Client: The target is a protein-serine/threonine phosphatase from Mesangiospermae.

Its sequence is: MSVYVLQGCTATALLIWFDQNKDCFAQCANLGDSACIMNVDGKPIAMTEDHRVVSTTERARIAKLGNPLKDGESRICGLNLCRMLGDKFLKEQDPRFSKEPYVSPVVQISKSCSAFALIASDGLWDVITAKKAAQLVLDYKERNMGQEISADGVADHVLSEARNLRTKDNTSVIFLDFDAMRMGR

The starting nanobody, numbered sequentially along the chain, is: QVQLQESGGGLVQAGGSLRLSCAASGSVREIIISGWYRQAPGKQRELLASITLLGYAQYADSVKDRFTISRDNAKNTVYLQINSLKPEDTAVYYCNSNILLRSGPLEEYWGQGTQVTVSS

A model of the two together, with the target as the first chain:
């Protein structure tokens, strides 16, 4: 059984495996504000959950604890994240902090589907939507049709666009091409 | 530096049940995915069930109604509950795991196998 682990950015991991029929499967787990998206035959799939204080899902989780955040509150104890690895002392002091990761549903990638994944820090996602990032990938691949296309080259292209939009210096992008992986490239 | 040890096999009457265990020992940081295989004499080894570190289980069609895979991360152990056993389930059962070592690499390991014999 072939198994691959892509771990990038703060606490985002994409697990990829093939079953006995060589069908491809992916599942992601995350803790924090980095994100992974997939694109399967042009359809976007969010593989992560945003764990910032401003996110609607985290605000709803915290409200169920009995002390909802006020409108406009963007930090808890000076932090913009409410789920993270480490800092056990802070988590013991304030129940609004969590170490519980989000785990995505499993995505099956048919042998006939074209698919890719992007894992990136919030520096990318703050300036480029998931839809725009996917279009950058597809446009890059179309322009370079008939040439060798590396995963690093695609990631650099996406990162270059984020840099042009004046994102922060500490931004990282990882690209996985399922088509190339299935062909042993 | 990692060893997989299967246990729990044996002789059982048709309709009976067994619980197979696969314990990993050594330099284990994390078991990423585990599978149970079996091989009957003169047959190819077949994958029966697998489970990821996130708890997602998959089964071969031939066994999905009778077999259940599970894991105990604290004990680095993977289990296969095998119910409603039939004589055709007689085989050597093997554990396979992809393990992230404390030294960093992700490596595949096999156990030595445990015999299951189902009498009619």
């Amino acid at each position: 059984m072939s198994v691959y682990v892509l771990q990038g950015c703060t606490a985002t991991a994409l697990l990829i495996w093939f079953d006995q029929n060589k069908d491809c499967f992916a599942q992601c787990a995350n803790l924090g504000d980095s994100a992974c998206i997939m694109n399967v035959d042009g359809k976007p799939i969010a593989m992560t959950e945003d764990h910032r204080v401003v996110s609607t899902t985290e605000r709803a989780r915290i409200a169920k604890l009995g002390n909802p955040l006020k409108d406009g509150e963007s930090r808890i104890c000076g932090l913009n994240l409410c789920r993270m690895l480490g800092d056990k002392f802070l988590k013991e002091q304030d129940p609004r902090f969590s170490k519980e990761p989000y785990v995505s549903p499993v995505v099956q990638i048919s042998k006939s589907c074209s698919a890719f994944a992007l894992i990136a820090s919030d520096g990318l996602w703050d300036v480029i939507t998931a839809k725009k990032a996917a279009q950058l990938v597809l446009d890059y691949k179309e322009r370079n049709m008939g040439q060798e296309i590396s995963a690093d080259g695609v990631a650099d292209h996406v990162l270059s666009e984020a840099r042009n939009l004046r994102t922060k210096d500490n931004t990282s992008v990882i690209f996985l091409d399922f088509d190339a992986m299935r062909m042993g490239r | 530096q990692v060893q997989l040890q299967e246990s729990g096999g044996g002789l059982v009457q048709a309709g009976g049940s067994l619980r197979l265990s696969c314990a990993a020992s050594g330099s284990v940081r994390e078991i990423i995915i585990s599978g149970w295989y079996r091989q009957a004499p003169g047959k190819q080894r077949e994958l029966l069930a697998s489970i990821t570190l996130l708890g997602y289980a998959q089964y071969a069609d031939s066994v999905k109604d009778r077999f259940t895979i599970s894991r105990d991360n604290a004990k680095n152990t993977v289990y296969l509950q095998i119910n409603s056993l039939k004589p055709e389930d007689t085989a050597v059962y093997y554990c396979n795991s992809n393990i992230l070592l404390r030294s960093g690499p992700l490596e595949e390991y096999w156990g030595q196998g445990t015999q299951v014999t189902v009498s009619s």

Consultant: Every structure here, and every verdict on whether binding rises, falls or holds, is computed rather than measured.

Client: What does Leu53Thr/Leu106Thr do, in the binder's CDR2 and CDR3?

Consultant: Neither leucine has a known partner, because the starting design has no reliable placement on the target. The variant scores below it and is also unplaced. Both replacements trade hydrophobic bulk for a small polar group, but their effects cannot be separated.

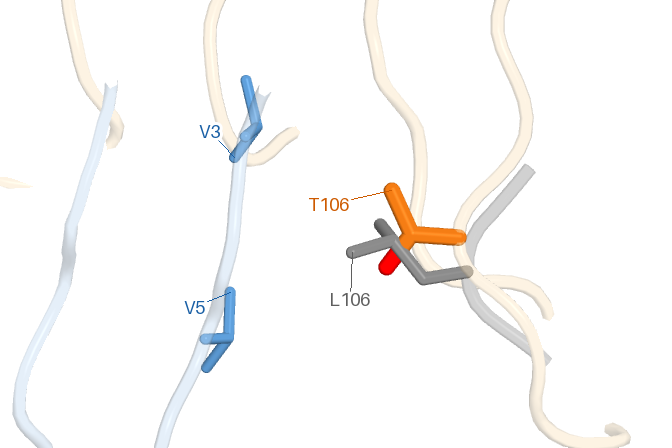
Leu106Thr is shown near target Val3 and Val5, with the old side chain gray, the new one orange and target residues blue. These views use one predicted model apiece and draw its polar contacts as dashes; the text follows the consensus of the predictions, so the two can differ.

Client: How about Ser50Ala in CDR2?

Consultant: Ser50 has no dependable contacts to go on. Removing its hydroxyl gives a score below the starting design, and the position of the binder stays too uncertain to say why.

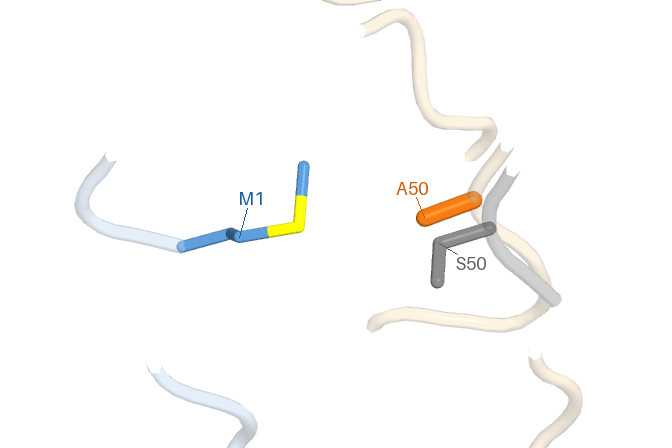
Ser50Ala is shown with target Met1.

Client: And Tyr56Glu, in the same loop?

Consultant: What the tyrosine touches is unknown at this stage. The variant scores below the start. A negative charge in place of an aromatic ring brings no credible docking.

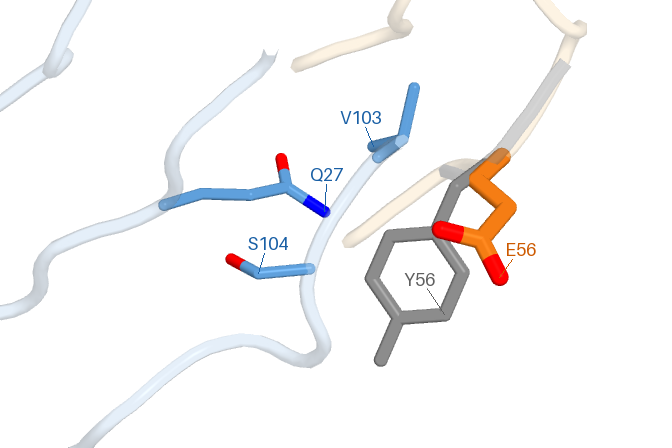
Tyr56Glu is shown with target Gln27, Val103 and Ser104, the old binder laid onto the new pose.

Client: What about Tyr56Gln/Tyr59Phe, both in CDR2?

Consultant: Neither tyrosine can be assigned a partner. Together, the neutral amide at 56 and the lost hydroxyl at 59 score below the start. The complex remains unresolved, and either could be responsible.

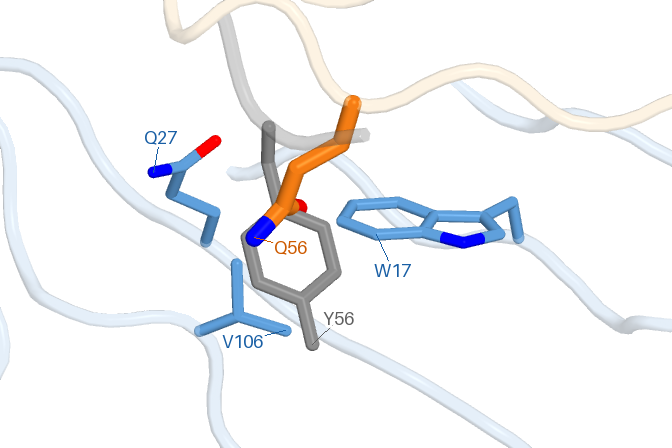
Tyr56Gln is shown with target Trp17, Gln27 and Val106.

Client: How does Asn98Leu fare in CDR3?

Consultant: Asn98 has no established contact in the starting design. Leucine scores below it. The side chain is similar in size and more hydrophobic, but yields no trustworthy interface.

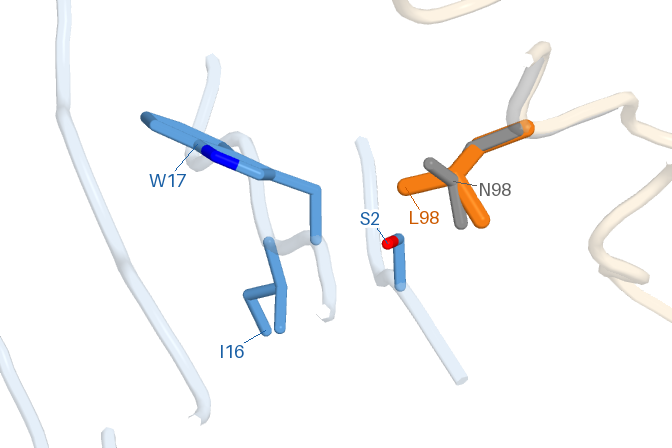
Asn98Leu is shown with target Ser2, Ile16 and Trp17, the old binder laid onto the new pose.

Client: Suppose we take Ile33Tyr/Thr52Ser, across CDR1 and CDR2?

Consultant: The partners of both original residues are uncertain. With one side chain enlarged and the other trimmed, the score falls below the start. No convincing arrangement emerges to tell the two effects apart.

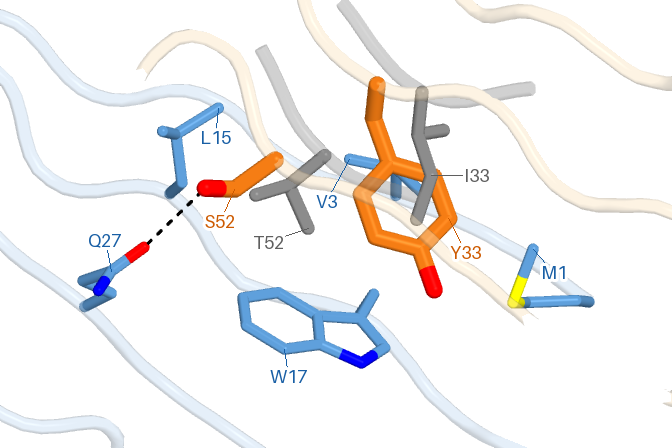
Ile33Tyr/Thr52Ser is shown with target Met1, Val3, Leu15, Trp17 and Gln27.

Client: What happens with Glu108Lys in CDR3?

Consultant: Glu108 has no contact we can trust. Reversing its charge scores below the start, with the binder still unplaced and no visible cause. The starting sequence remains the working design.

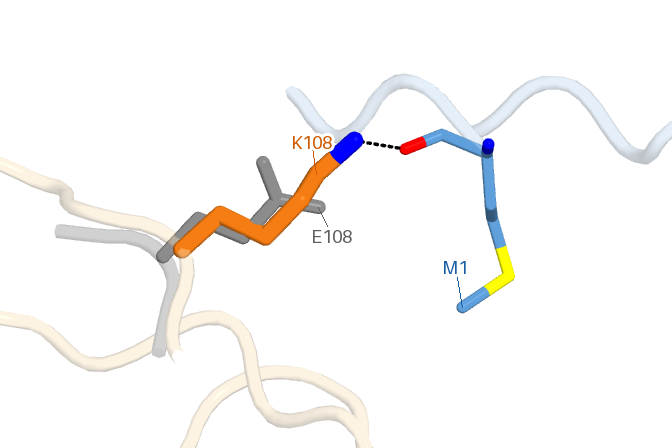
Glu108Lys is shown with target Met1.

Client: And Leu54Trp in CDR2?

Consultant: Leu54 likewise has no identifiable partner. This variant scores far above the start and becomes the working design. The binder now has a confident placement, with Trp54 lying against target Leu15, Gln27, Cys28 and Ala29 on the strands and Val103 in a loop. The broad indole ring probably anchors it by covering a largely hydrophobic patch that leucine cannot span.

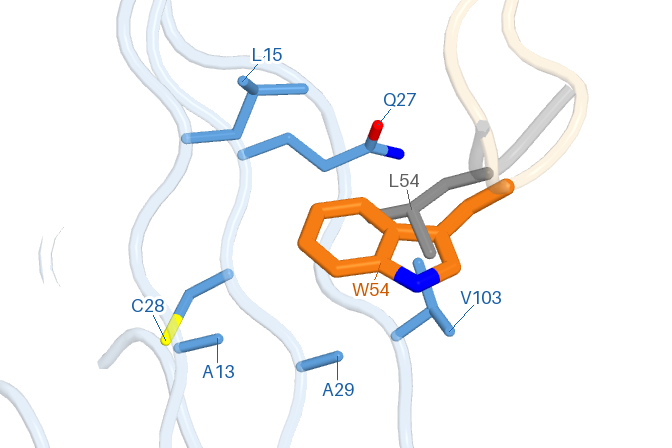
Leu54Trp is shown with target Ala13, Leu15, Gln27, Cys28, Ala29 and Val103.

Client: With Trp54 kept, what does Ser50Asp do?

Consultant: Ser50 just grazes target Met1. Aspartate scores far below the working design. It only brushes target Trp17, and the binder's framework Leu47 loses its packing against target Met1 and Gln20, along with its backbone hydrogen bond to Gln20. A charge beside these nonpolar residues may be costly to bury and may shift the binder. Since alanine also lost ground earlier, serine's small, neutral hydroxyl seems to suit this spot.

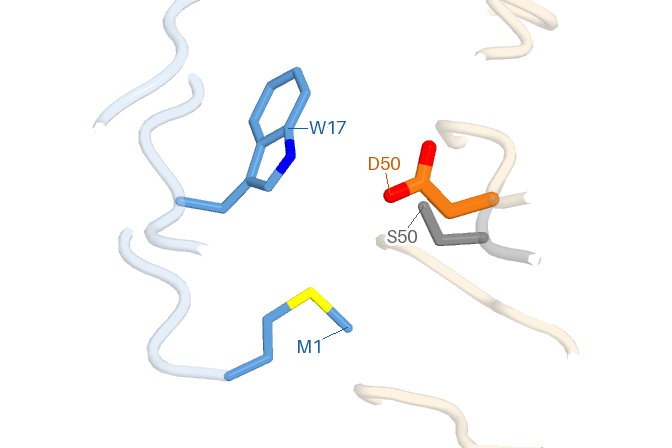
Ser50Asp is shown with target Met1 and Trp17.

Client: What about Ile32Glu in CDR1?

Consultant: Ile32 rests on the target's strand residues Val5 and Leu15. The score drops far below the working design, and the binder no longer has a reliable placement. Those hydrocarbon side chains offer a carboxylate no compensation for shedding water, so this nonpolar contact is probably a key support.

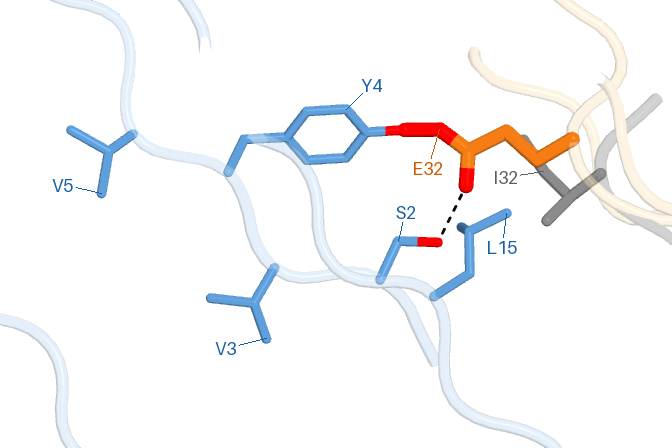
Ile32Glu is shown with target Ser2, Val3, Tyr4, Val5 and Leu15.

Client: How does Trp54Phe compare?

Consultant: Trp54 covers target Leu15, Gln27, Cys28, Ala29 and Val103. Phenylalanine scores below it. The smaller ring keeps Gln27, Ala29 and Val103 but misses Leu15 and Cys28, while binder Leu47 slips off target Met1. An aromatic ring seems enough to seat the binder, but tryptophan's larger surface apparently fills the site better.

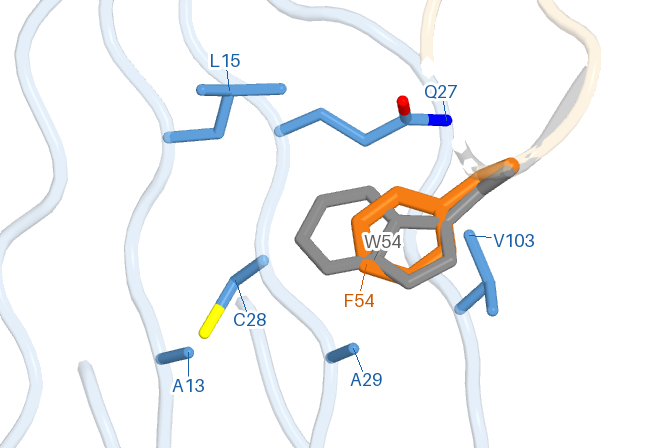
Trp54Phe is shown with target Ala13, Leu15, Gln27, Cys28, Ala29 and Val103.

Client: And Thr52Ser on its own?

Consultant: Thr52 touches target Leu15 and Trp17 and hydrogen-bonds to Gln27. The variant comes in below the working design. Serine keeps the bond and the Trp17 contact but no longer reaches Leu15, which suggests that threonine's methyl group supplies useful packing.

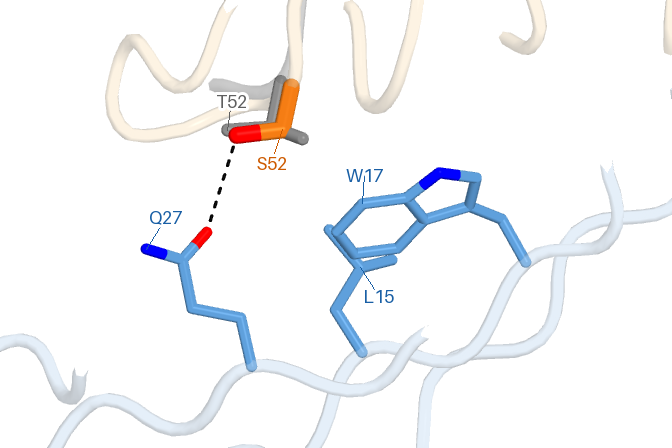
Thr52Ser is shown with target Leu15, Trp17 and Gln27.

Client: What comes of Tyr56Ser?

Consultant: Tyr56 leans on target Trp17 and Val106. Serine scores about level with it, so the working design stays. The ring's packing gives way to a hydrogen bond with target Gln27. Elsewhere, binder Glu108 gains a hydrogen bond to the backbone of target Met1, Leu47 leaves Met1, and binder Gln58 loses its hydrogen bond to Trp17. The gains and losses may roughly cancel.

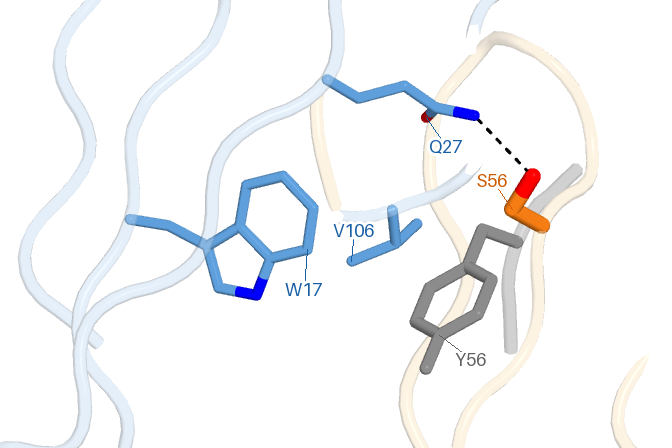
Tyr56Ser is shown with target Trp17, Gln27 and Val106.

Client: And Tyr56Phe?

Consultant: Again we begin with tyrosine against target Trp17 and Val106. The score is essentially unchanged, and Tyr56 is retained. Phenylalanine makes the same contacts, so the hydroxyl appears dispensable. The position looks fairly tolerant once the binder is seated, though glutamate and glutamine appear only in the unplaced starting background.

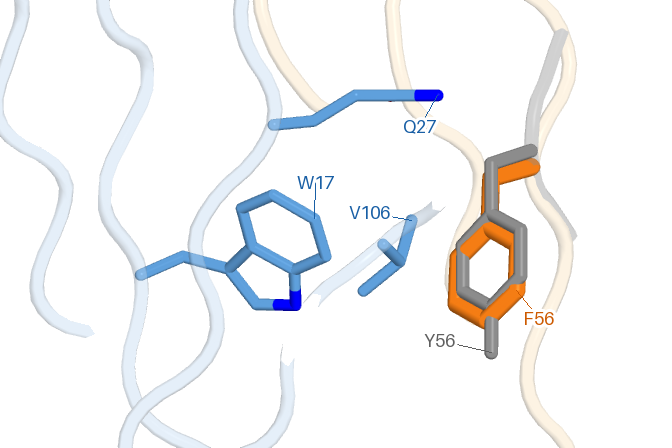
Tyr56Phe is shown with target Trp17, Gln27 and Val106.

Client: What does Ile33Met/Gly55Leu do, in CDR1 and CDR2?

Consultant: Ile33 sits against target Met1, Val3, Leu15 and Trp17, while Gly55 makes no lasting contact. The pair scores above the working design and is carried forward. Met33 keeps Met1, Val3 and Trp17 but gives up Leu15, and Leu55 has no steady partner either. Binder Leu47 and Leu106 also lose target Met1 and Val3, respectively. These contacts do not explain the gain. Flexible methionine might fit more comfortably, or leucine might restrain the loop next to Trp54, but neither replacement can be credited alone.

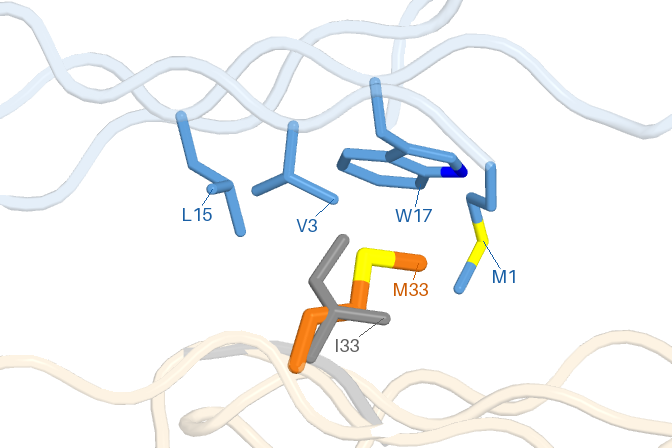
Ile33Met is shown with target Met1, Val3, Leu15 and Trp17.

Client: How about Ser34Ala in CDR1?

Consultant: Ser34 makes only glancing contact with target Met1. The variant scores on a par with the working design and is not adopted. Alanine skims Met1 just as lightly, while binder Leu106 regains target Val3 and Glu108 hydrogen-bonds to the Met1 backbone. The hydroxyl seems to matter little, and the added contacts bring no clear predicted benefit.

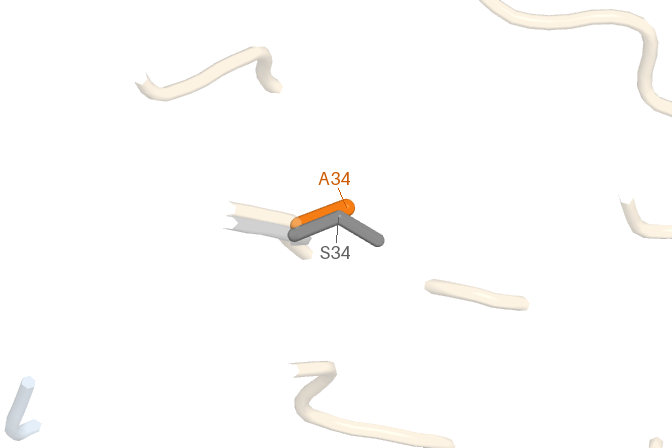
Ser34Ala is shown with no target residue close enough to be drawn.

Client: What about Thr52Asn?

Consultant: Thr52 lies against target Leu15 and Trp17, with a hydrogen bond to Gln27. Asparagine scores above it, giving a new working design. Asn52 keeps Leu15 and the Gln27 bond but lets go of Trp17. Serine kept Trp17, lost Leu15 and scored lower, so Leu15 seems the more valuable neighbor. The amide may also meet Gln27 at a better angle, though the contacts alone do not account for the improvement.

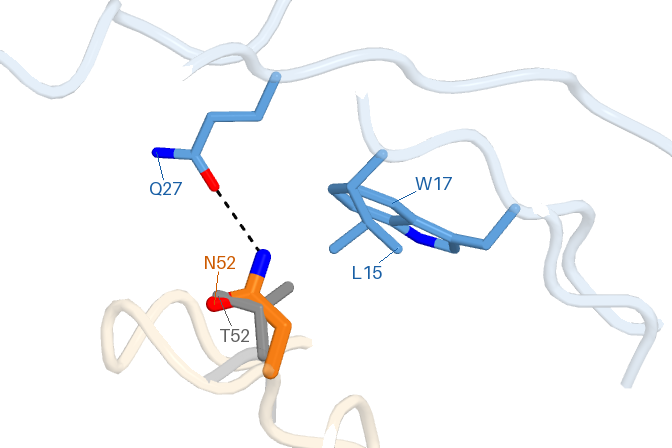
Thr52Asn is shown with target Leu15, Trp17 and Gln27.

Client: Which design is best overall?

Consultant: The one carrying Ile33Met/Thr52Asn/Leu54Trp/Gly55Leu. It scores far above the start and has a confidently predicted interface.

Its sequence is: QVQLQESGGGLVQAGGSLRLSCAASGSVREIIMSGWYRQAPGKQRELLASINLWLYAQYADSVKDRFTISRDNAKNTVYLQINSLKPEDTAVYYCNSNILLRSGPLEEYWGQGTQVTVSS

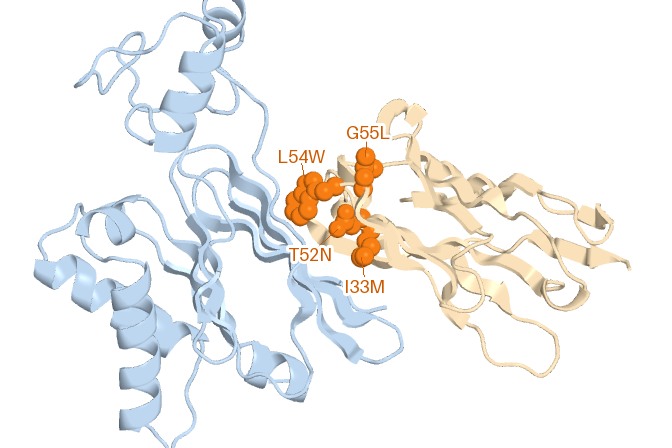
The whole final complex is shown with the target pale blue, the binder pale orange and the side chains that differ from the start as orange spheres.

Client: So what does this target want from a binder?

Consultant: The predictions favor covering the largely hydrophobic face of its strands, mainly with CDR1 and CDR2. They most clearly favor a large aromatic at binder position 54, with tryptophan ahead of phenylalanine, over target Leu15, Gln27, Cys28, Ala29 and Val103. Position 32 suits a nonpolar side chain against target Val5 and Leu15. At 52 they favor a neutral polar residue that both hydrogen-bonds to Gln27 and reaches Leu15, with asparagine the best tried. Met33, against target Met1, Val3 and Trp17, is supported only together with Leu55.

Around that core in the model, binder Ser50 touches target Met1 and Asn98 touches Val3. Hydrogen bonds link binder Tyr37 to the Met1 backbone, the Leu47 backbone to target Gln20, and binder Gln58 to Trp17. There is some freedom at 34, which accepts alanine, and at 56, which accepts phenylalanine or serine.

For predicted binding, avoid smaller side chains at 52 and 54, keep the serine at 50, and above all avoid acidic residues at 32 and 50, next to the target's nonpolar surface.